# Mutating an antibody Fv against a bacterial BRCT domain-containing protein

Target, a bacterial BRCT domain-containing protein: MNIRIQNFGENLLNRPSGREAFLMAKAYIFKDIKPTEEIVLDFEEIKVMTPSWLDEFITGIKTEFNNELKYINTENPSVSASLKTILV

Starting antibody Fv: VH: QVQLVQSGAEVKKPGSSVKVSCKASGGTFSNYVYSWVRQAPGQGLEYLGWIFLFLDVIKYNEKFKGRVTITADKSTSTAYMELSSLRSEDTAVYYCARSDVGSGPTGISLDYWGQGTMVTVSS VL: DVVMTQSPLSLPVTLGQPASISCRSSQSLVDSYGNTVLYWFQQRPGQSPRRLIYKASNRSSGVPDRFSGSGSGTDFTLKISRVEAEDVGVYYCMQTVRFIPTFGQGTKLEIK

In silico complex, binder last:
């Protein structure tokens, strides 16, 4: 299952919008996900992302789903830095 | 004001395809879920599928096994439903409906409905 | 699929009297957010359906207060406190606990 993060915006800046993005993904993307499906987060075309936004989104997934997460197209410096910050 | 205006009635032969349009007004087109529901004469409501352009998500009722294709065109604010390999059992009124999406967890709520499109399949 | 079962399927009612329509689901309609995702629709003769009730008990805008929804889990009821002539039509319940909604069979309300 591939999720294009740019669909939530190009500038992803705060916790409230990160939480809202997770709830949207839960309602329309994850609702009937099978436990064996891989969740692929695609960061293509992101301009700016903060650790706060990404933390809310990923924490939501990890809290409610046991599916494996994969990250692709992470070359943007703010995306790379945010991933380093929240993924230990 | 929200309006969903559908294309006109169609008469089709078995084995052909039909494509019904649903032109939406009121709000930003990609921010809503557009659904397709049909009703055979004298019968209940049956769901075909829905599209949500904001997240690039399309879901289909497995009963139709790839005979239904749902698309949309942002530039014309129009949703489409195409049903292929038509059978006499596909004779029905086909409705589009819009579900408004708010903050947080939302499902399909079918807030607004089009006027319906009669599709008749006969030899 | 989540099966929605309505009763009665035909409901003749005297004007001014109450009416009650039952809807039962084969599974709980409480979603992972704690919402009860059960909806009621009215279809007047020759018209498109219109939503009456969302999330089991909330009236849609413009719906008269004589309509009320109740229930939880798997058992739901639509009530009309005093039936009017304009209430003639078919009533459907619908679930959205799964991606693809399903409808009940419909209940035809008629004036005796």
């Amino acid at each position: 299952m591939n999720i294009r993060i740019q669909n939530f915006g190009e500038n992803l800046l705060n916790r409230p919008s990160g939480r809202e993005a997770f709830l949207m993904a839960k309602a329309y993307i994850f609702k009937d996900i099978k436990p064996t499906e891989e969740i692929v987060l695609d960061f293509e075309e992101i301009k700016v992302m903060t650790p706060s936004w990404l933390d809310e989104f990923i924490t939501g997934i990890k809290t409610e789903f046991n599916n494996e997460l994969k990250y692709i197209n992470t070359e943007n410096p703010s995306v790379s830095a945010s991933l380093k910050t929240i993924l230990v | 004001q929200v309006q969903l205006v559908q294309s006109g009635a169609e008469v089709k032969k078995p084995g052909s395809s039909v494509k019904v349009s649903c032109k939406a007004s009121g709000g930003t087109f990609s921010n809503y879920v557009y659904s397709w529901v049909r009703q055979a004469p004298g019968q209940g409501l049956e769901y075909l599928g829905w599209i949500f352009l904001f997240l690039d998500v399309i879901k289909y009722n497995e009963k139709f096994k790839g005979r239904v294709t749902i698309t949309a065109d942002k530039s014309t604010s129009t949703a489409y439903m195409e049903l292929s390999s038509l059978r006499s059992e596909d004779t029905a009124v086909y409705y589009c409906a819009r579900s408004d999406v708010g903050s947080g967890p939302t499902g399909i709520s079918l807030d607004y409905w089009g006027q319906g499109t009669m599709v008749t399949v006969s030899s | 699929d989540v099966v929605m079962t309505q009763s009665p399927l035909s409901l003749p009612v005297t004007l001014g009297q109450p009416a009650s329509i039952s809807c039962r689901s084969s599974q709980s309609l409480v979603d992972s957010y704690g919402n009860t995702v059960l909806y009621w629709f009215q279809q007047r003769p020759g018209q498109s359906p219109r939503r009456l009730i969302y999330k089991a008990s909330n009236r849609s805008s413009g719906v008269p207060d004589r309509f009320s929804g109740s229930g939880s889990g798997t058992d739901f009821t639509l009530k009309i406190s005093r039936v009017e002539a304009e209430d003639v039509g078919v009533y459907y319940c619908m679930q959205t606990v799964r991606f693809i909604p399903t409808f009940g069979q419909g209940t035809k309300l008629e004036i005796k």

Binder residues carry H: for the heavy chain or L: for the light chain, and target residues have no prefix. Numbering is sequential along each chain and follows no antibody scheme. All structures and outcomes here were predicted by a structural model and, though plausible, remain unverified.

The site was mostly helical. The heavy chain covered a hydrophobic patch formed by Phe8, Met24, Tyr28 and Ile29, with Asn7 at its edge. The light chain met Leu23, Lys26 and Ala27 and reached the charged loop residues Lys31 and Asp32. Each round mutated the best design so far, called the template.

## Round 1: L:Y33F and L:F99D

L:Tyr33, in CDR-L1, lay against Leu23 and Lys26 and hydrogen-bonded to the backbone of Leu23 and Ala27. L:Phe99, in CDR-L3, touched Tyr28, Ile29, Lys31 and Asp32. With both mutations, the binder was predicted to bind far more strongly than the starting design, and it became the template.

L:Phe33 packed against Leu23, Lys26 and Ala27, while neighbouring L:Ser32 now held Lys26 through a backbone hydrogen bond. L:Asp99 kept the backbone hydrogen bond to Asp32 but brought two negative charges close together. The contacts did not readily explain so large a gain, and neither mutation could be credited alone.

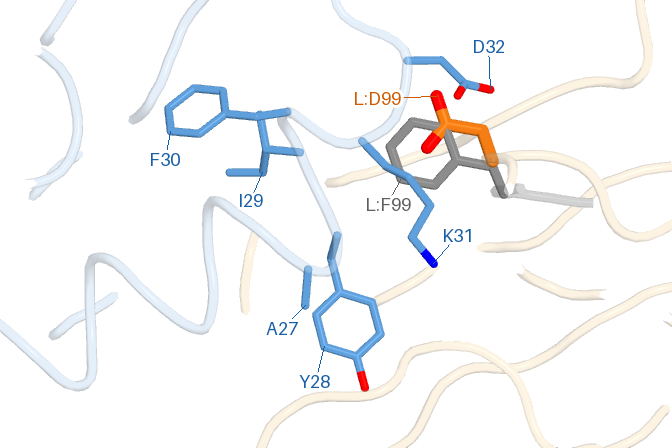
L:F99D beside the target stretch from Ala27 to Asp32, with the old side chain gray, the new one orange and target residues blue. These views use one predicted model apiece and draw its polar contacts as dashes; the text goes by what most predictions agree on, which may be fewer bonds.

## Round 2: H:F52L

H:Phe52, in CDR-H2, rested on Met24 and Tyr28. Adding H:F52L was expected to make binding little different, and the template stayed as it was.

Leucine kept Tyr28 but let go of Met24, and H:Leu55 lost its backbone hydrogen bond to Asn7. An aromatic ring seemed unnecessary here when a sizeable hydrophobic side chain took its place.

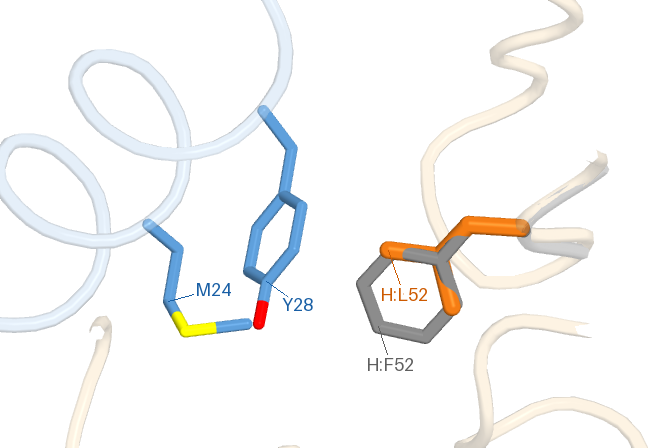
H:F52L with target Met24 and Tyr28.

## Round 3: H:L55G and H:T106Y

H:Leu55, in CDR-H2, spanned Phe8, Met24, Tyr28 and Ile29, whereas H:Thr106, in CDR-H3, only grazed Lys31. Next to the template, this variant was predicted to bind far worse, and it was dropped.

The model could not place it reliably, so its contacts were unknown. Stripping a leucine from the hydrophobic patch was a likely cause, although the bulky tyrosine may have contributed.

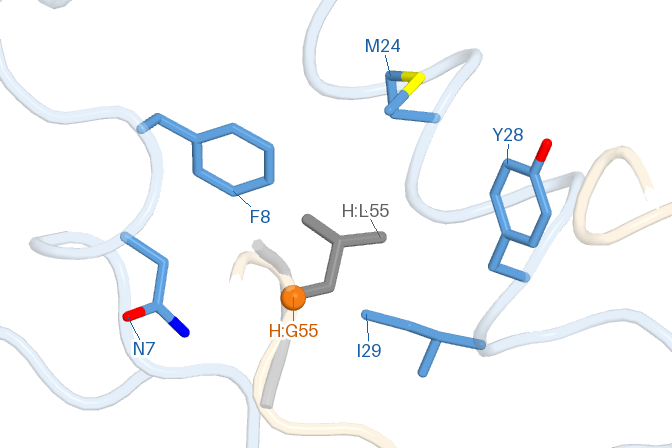
H:L55G laid onto the template's pose, with target Asn7, Phe8, Met24, Tyr28 and Ile29.

## Round 4: H:W50L

H:Trp50, in CDR-H2, packed against Tyr28. Were the binder to take on H:W50L, the model indicated, the result would be a large loss of binding. Tryptophan was kept.

Leucine made no consistent contact with the target. Other contacts went too, including H:Val57 with Ile29 and L:Arg98 with Asp32. Because this mutation came alone, the loss could be assigned to it: the broad indole probably both covered Tyr28 and helped seat the surrounding loops.

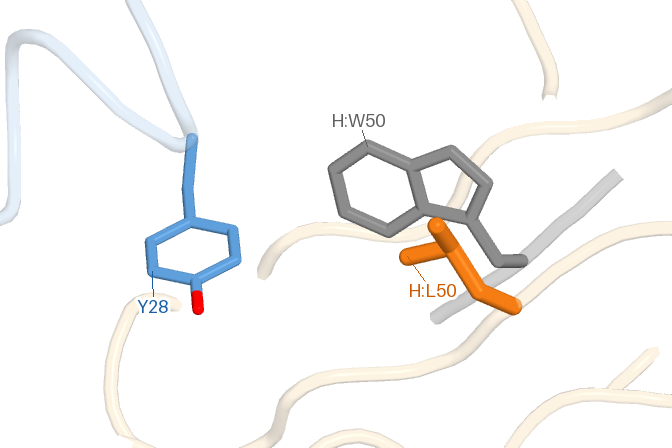
H:W50L with target Tyr28.

## Round 5: H:V57F and L:F33E

H:Val57, in CDR-H2, touched Ile29, and L:Phe33 covered Leu23, Lys26 and Ala27. Once both were mutated, the modelled binder held the target far more loosely, so neither change was kept.

H:Phe57 reached Tyr28 as well as Ile29. L:Glu33 formed a salt bridge with Lys26 but sat near the like charge of Glu64, and L:Ser32 lost its bond to Lys26. The salt bridge probably could not repay the lost ring packing, though crowding at H:57 was also possible.

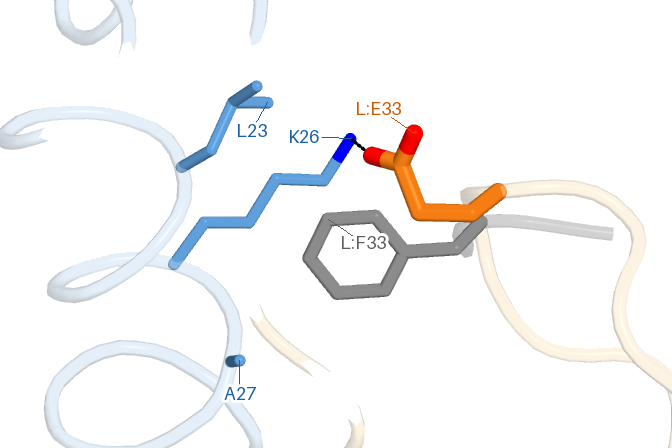
L:F33E with target Leu23, Lys26 and Ala27.

## Round 6: H:K59W and L:R98Y

H:Lys59, in CDR-H2, only brushed Met1, Tyr28 and Ile29, while L:Arg98, in CDR-L3, lay against Asp32. The variant's predicted affinity decreased sharply, and the template stood.

No dependable complex emerged. Both mutations replaced a flexible, positive side chain with a bulky aromatic one, so poor fit or the loss of charge near Asp32 could have been responsible.

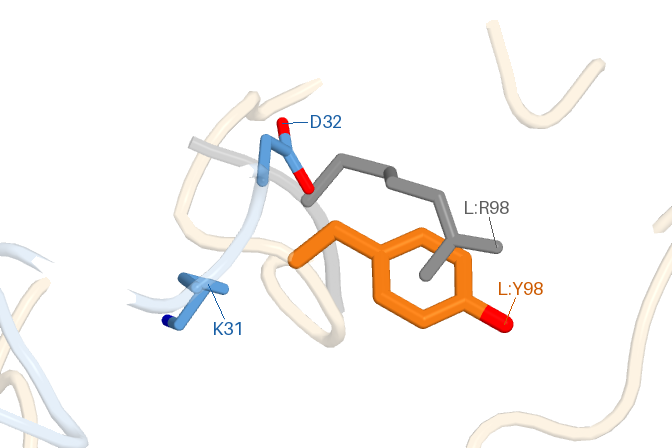
L:R98Y laid onto the template's pose, with target Lys31 and Asp32.

## Round 7: H:D56T and H:G107I

H:Asp56, in CDR-H2, hydrogen-bonded to Asn7, and H:Gly107, in CDR-H3, made a backbone hydrogen bond to Tyr28. On evaluation, this binder was predicted to bind far more weakly than the template and was set aside.

Its position on the target was uncertain. Isoleucine may have been too large where the loop approached Tyr28, or threonine may have suited Asn7 poorly.

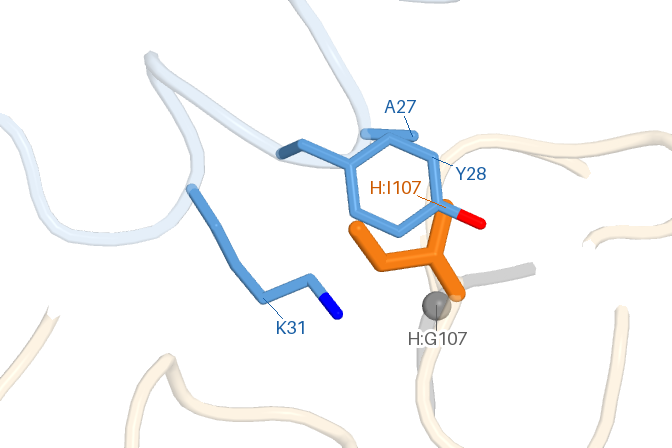
H:G107I laid onto the template's pose, with target Ala27, Tyr28 and Lys31.

## Round 8: H:P105F and L:T96E

H:Pro105, in CDR-H3, sat on Leu23 and Ala27, and L:Thr96, in CDR-L3, made a backbone hydrogen bond to Lys31. Adding these mutations was expected to make binding tighter, and both entered the template.

L:Glu96 kept that bond and added a salt bridge with Lys31. H:Phe105 packed against Leu23 and Met24, while H:Phe52 and H:Val101 lost touch with Met24. The new charge pair, the larger hydrophobic surface or both could have supplied the gain.

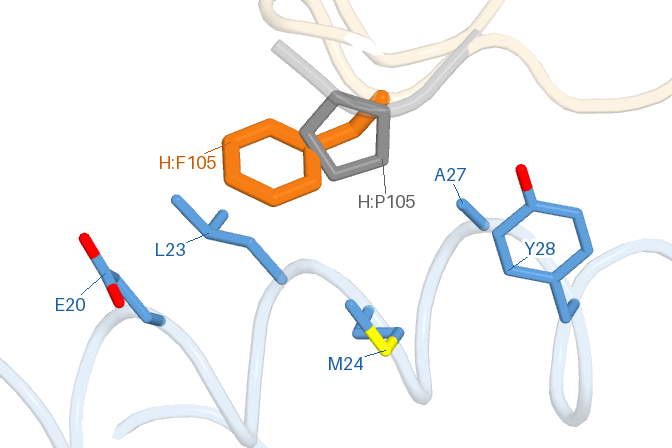
H:P105F with target Glu20, Leu23, Met24, Ala27 and Tyr28.

## Round 9: H:G107E and L:F33L

H:Gly107 now only skimmed Tyr28, and L:Phe33 still covered Leu23, Lys26 and Ala27. Next to the template, the variant bound far worse in the model and was discarded.

H:Glu107 made a backbone hydrogen bond to Tyr28, and H:Thr106 reached Ala27. L:Leu33, however, touched only Lys26, and L:Ser32 lost its bond to that residue. As in round 5, removing the ring plausibly weakened this edge of the interface, though the glutamate may have shared the blame.

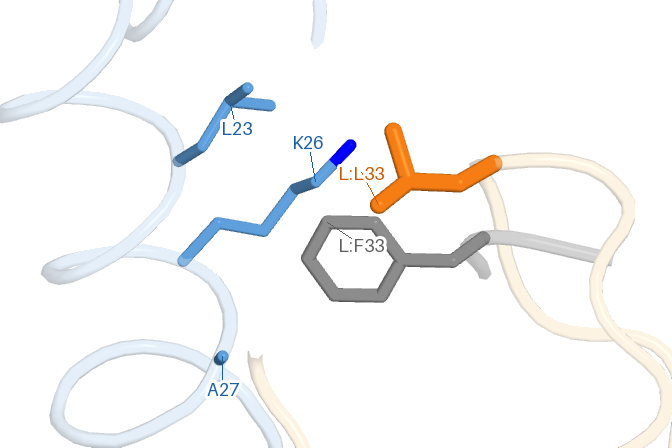
L:F33L with target Leu23, Lys26 and Ala27.

## Round 10: H:F52V and L:V97W

H:Phe52 rested on Tyr28, and L:Val97, in CDR-L3, hardly reached Lys31. Were the binder to take on both mutations, the predicted result would be a large loss of binding. Neither was carried forward.

H:Val52 still met Tyr28, L:Trp97 remained marginal to Lys31, and L:Arg98 even gained a salt bridge with Asp32. These contacts did not explain the loss.

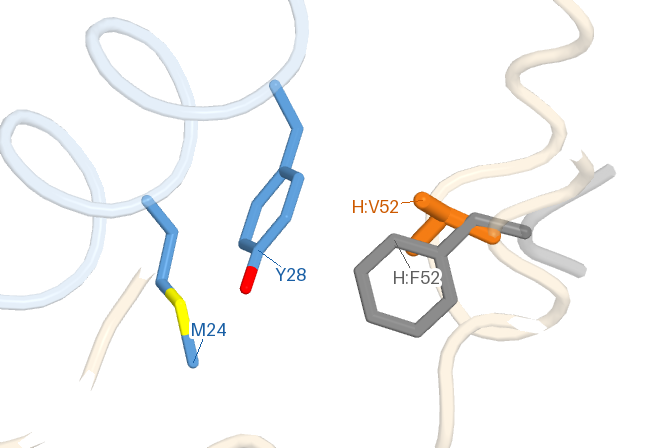
H:F52V with target Met24 and Tyr28.

## Round 11: H:F54S and H:F105P

H:Phe54, in CDR-H2, touched Met24, and H:Phe105 touched both Leu23 and Met24. Once serine was introduced and the original proline restored, the binder was predicted to hold the target far more loosely. The template was unchanged.

The model found no trustworthy arrangement. Removing both rings may have left Met24 poorly covered, but their separate contributions were unknown.

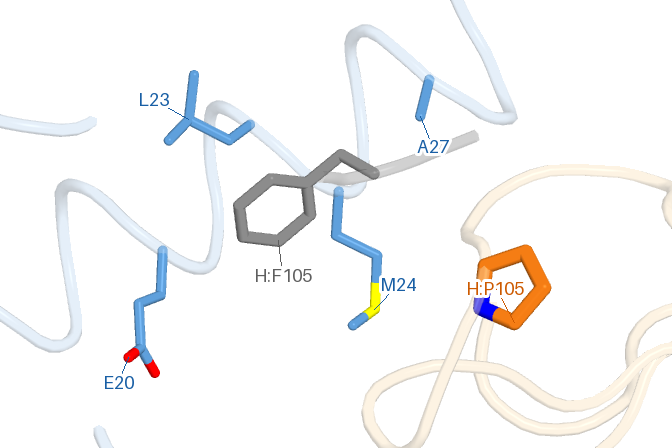
H:F105P laid onto the template's pose, with target Glu20, Leu23, Met24 and Ala27.

## Round 12: H:D56S and H:G107V

H:Asp56 hydrogen-bonded to Asn7, and H:Gly107 lay just within reach of Tyr28. The variant's computed affinity was roughly maintained, so the template was retained.

H:Ser56 preserved the bond to Asn7, suggesting that it needed no negative charge. H:Val107 packed against Ala27 and Tyr28, and H:Phe105 also reached Ala27. Glycine was thus apparently not essential at H:107, although opposing effects of the two mutations could have cancelled.

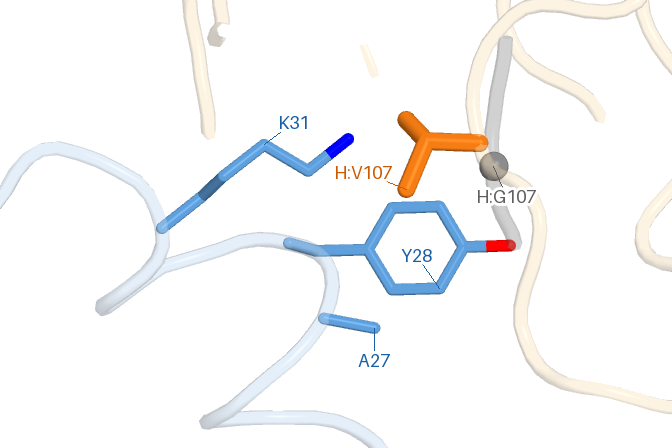
H:G107V with target Ala27, Tyr28 and Lys31.

## Round 13: H:L55I and H:D56N

H:Leu55 contacted Phe8, Met24, Tyr28 and Ile29, beside the bond from H:Asp56 to Asn7. When evaluated, the double mutant was predicted to bind more weakly than the template, and it was not kept.

H:Ile55 missed Ile29, and H:Asn56 touched Asn7 without hydrogen-bonding to it, although H:Phe52 regained Met24. Each mutation looked conservative, yet each removed an interaction that could account for the decline.

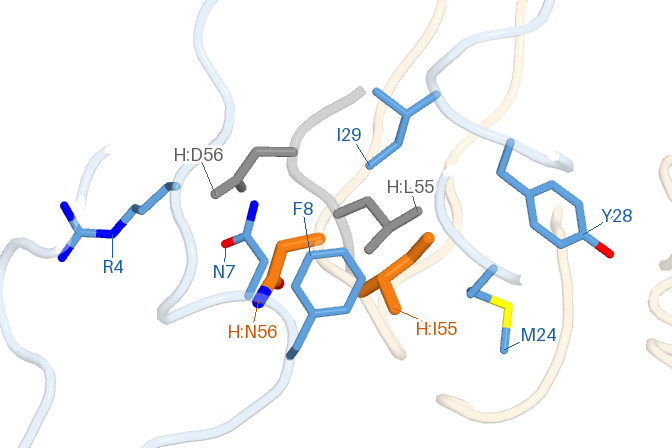
H:L55I and H:D56N with target Arg4, Asn7, Phe8, Met24, Tyr28 and Ile29.

## Round 14: H:F52S and H:F54W

H:Phe52 lay on Tyr28 and H:Phe54 on Met24. Adding this pair was expected to make binding far weaker, and the template stayed.

The complex was too uncertain for its contacts to be read. A small, polar serine probably could not replace the hydrophobic packing on Tyr28, and tryptophan may also have fitted poorly.

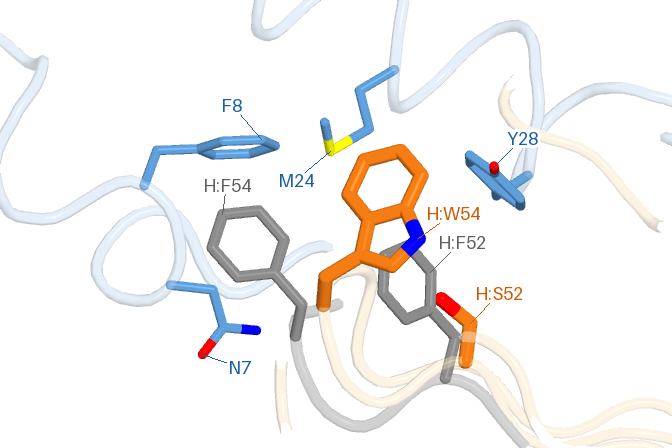
H:F52S and H:F54W laid onto the template's pose, with target Asn7, Phe8, Met24 and Tyr28.

## Round 15: H:V101Y and H:G107E

In CDR-H3, H:Val101 packed against Tyr28, which H:Gly107 only brushed. Next to the template, this variant was computed to bind worse, and it was left behind.

H:Tyr101 contacted Met24 instead of Tyr28, and H:Glu107 made only a glancing contact. Lost packing on Tyr28 was one plausible cost, and an acid without a charge partner was another.

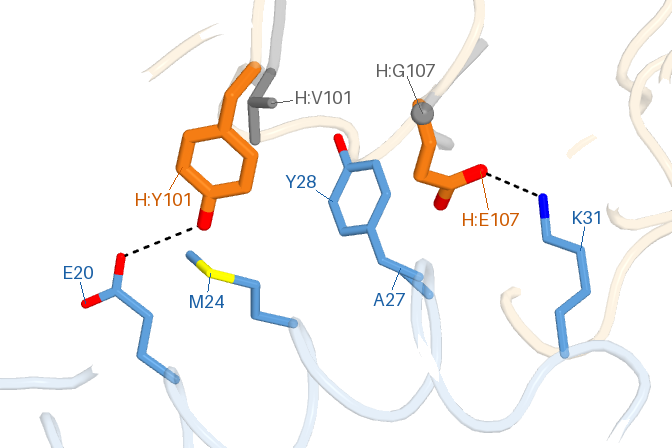
H:V101Y and H:G107E with target Glu20, Met24, Ala27, Tyr28 and Lys31.

## Round 16: H:F54K

H:Phe54 rested against Met24. Were the binder to take on H:F54K, the model indicated, the result would be an improvement in binding. This variant became the template.

H:Lys54 still packed against Met24, presumably through its hydrocarbon stem. No new salt bridge appeared, so the contacts left the gain unexplained. The position may be partly exposed, suiting a side chain with a nonpolar stem and a solvated tip.

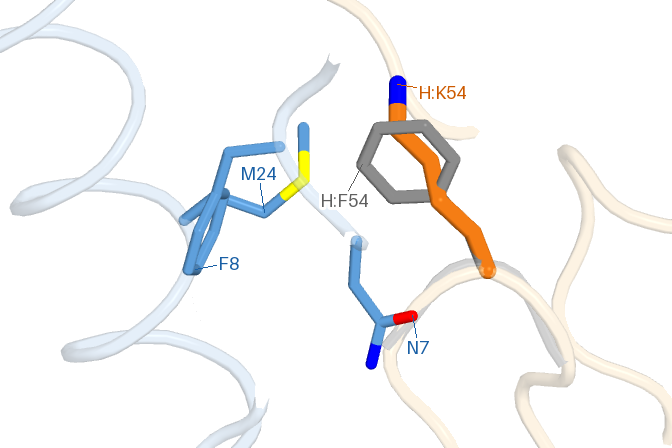
H:F54K with target Asn7, Phe8 and Met24.

## Round 17: H:F52Y and L:F33Y

In this template H:Phe52 touched Met24 and Tyr28, and L:Phe33 covered Leu23, Lys26 and Ala27. Once each ring gained a hydroxyl, the binder was predicted to hold the target more loosely, so both phenylalanines stayed.

H:Tyr52 kept the same partners. L:Tyr33 hydrogen-bonded to the Leu23 backbone but lost Ala27, and L:Ser32 returned to its starting kind of bond with Lys26. The hydroxyls may have cost more to desolvate than they repaid, a reading consistent with round 1, though neither was tested alone.

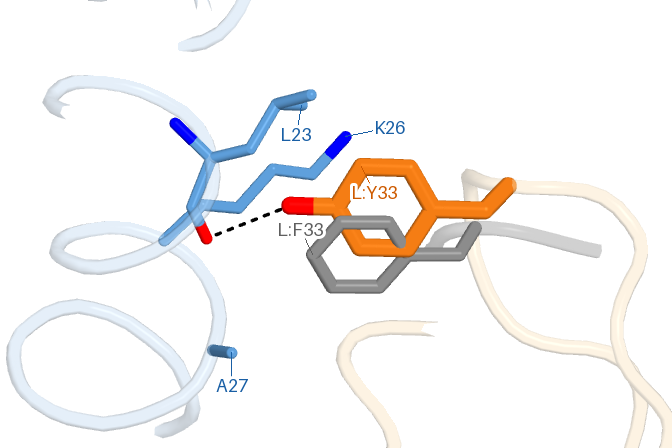
L:F33Y with target Leu23, Lys26 and Ala27.

## The final design

The best design was the round 16 template, predicted to bind far better than the start and modelled with a confident interface. It carried H:F54K, H:P105F, L:Y33F, L:T96E and L:F99D.

Final sequence: VH: QVQLVQSGAEVKKPGSSVKVSCKASGGTFSNYVYSWVRQAPGQGLEYLGWIFLKLDVIKYNEKFKGRVTITADKSTSTAYMELSSLRSEDTAVYYCARSDVGSGFTGISLDYWGQGTMVTVSS VL: DVVMTQSPLSLPVTLGQPASISCRSSQSLVDSFGNTVLYWFQQRPGQSPRRLIYKASNRSSGVPDRFSGSGSGTDFTLKISRVEAEDVGVYYCMQEVRDIPTFGQGTKLEIK

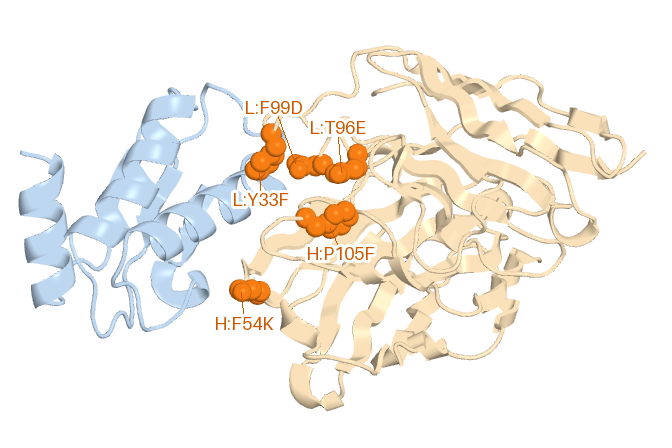
The whole final complex, with the target pale blue, the binder pale orange and side chains that differ from the start as orange spheres.

## What this target wants from a binder

The predictions favored hydrophobic packing around Tyr28, supplied by H:Val33, H:Trp50, H:Phe52, H:Leu55, H:Val101 and H:Ile108, with H:Val57 on nearby Ile29. The evidence was clearest for tryptophan at H:50. Phenylalanine or leucine served at H:52, leucine spanned the patch from H:55, and lysine outperformed phenylalanine at H:54 beside Met24.

Around that core, they favored phenylalanine at L:33 against Leu23, Lys26 and Ala27, a small hydrogen-bonding residue at H:56 for Asn7, and glutamate at L:96 for Lys31. L:Arg98 and L:Asp99 met Asp32. All the retained mutations except H:F54K arrived in pairs, so their individual value remained uncertain, particularly for H:Phe105, which was not among the final model's main contacts.

The predictions argued against shrinking H:Trp50 to leucine. Less directly, through paired mutations, they disfavored small side chains at H:52 or H:55, losing the ring at L:33, glutamate or isoleucine at H:107, and new aromatics at marginal positions such as H:59, H:106 and L:97. An added salt bridge or hydrogen bond was no guarantee of better predicted binding, especially where packing was lost with it.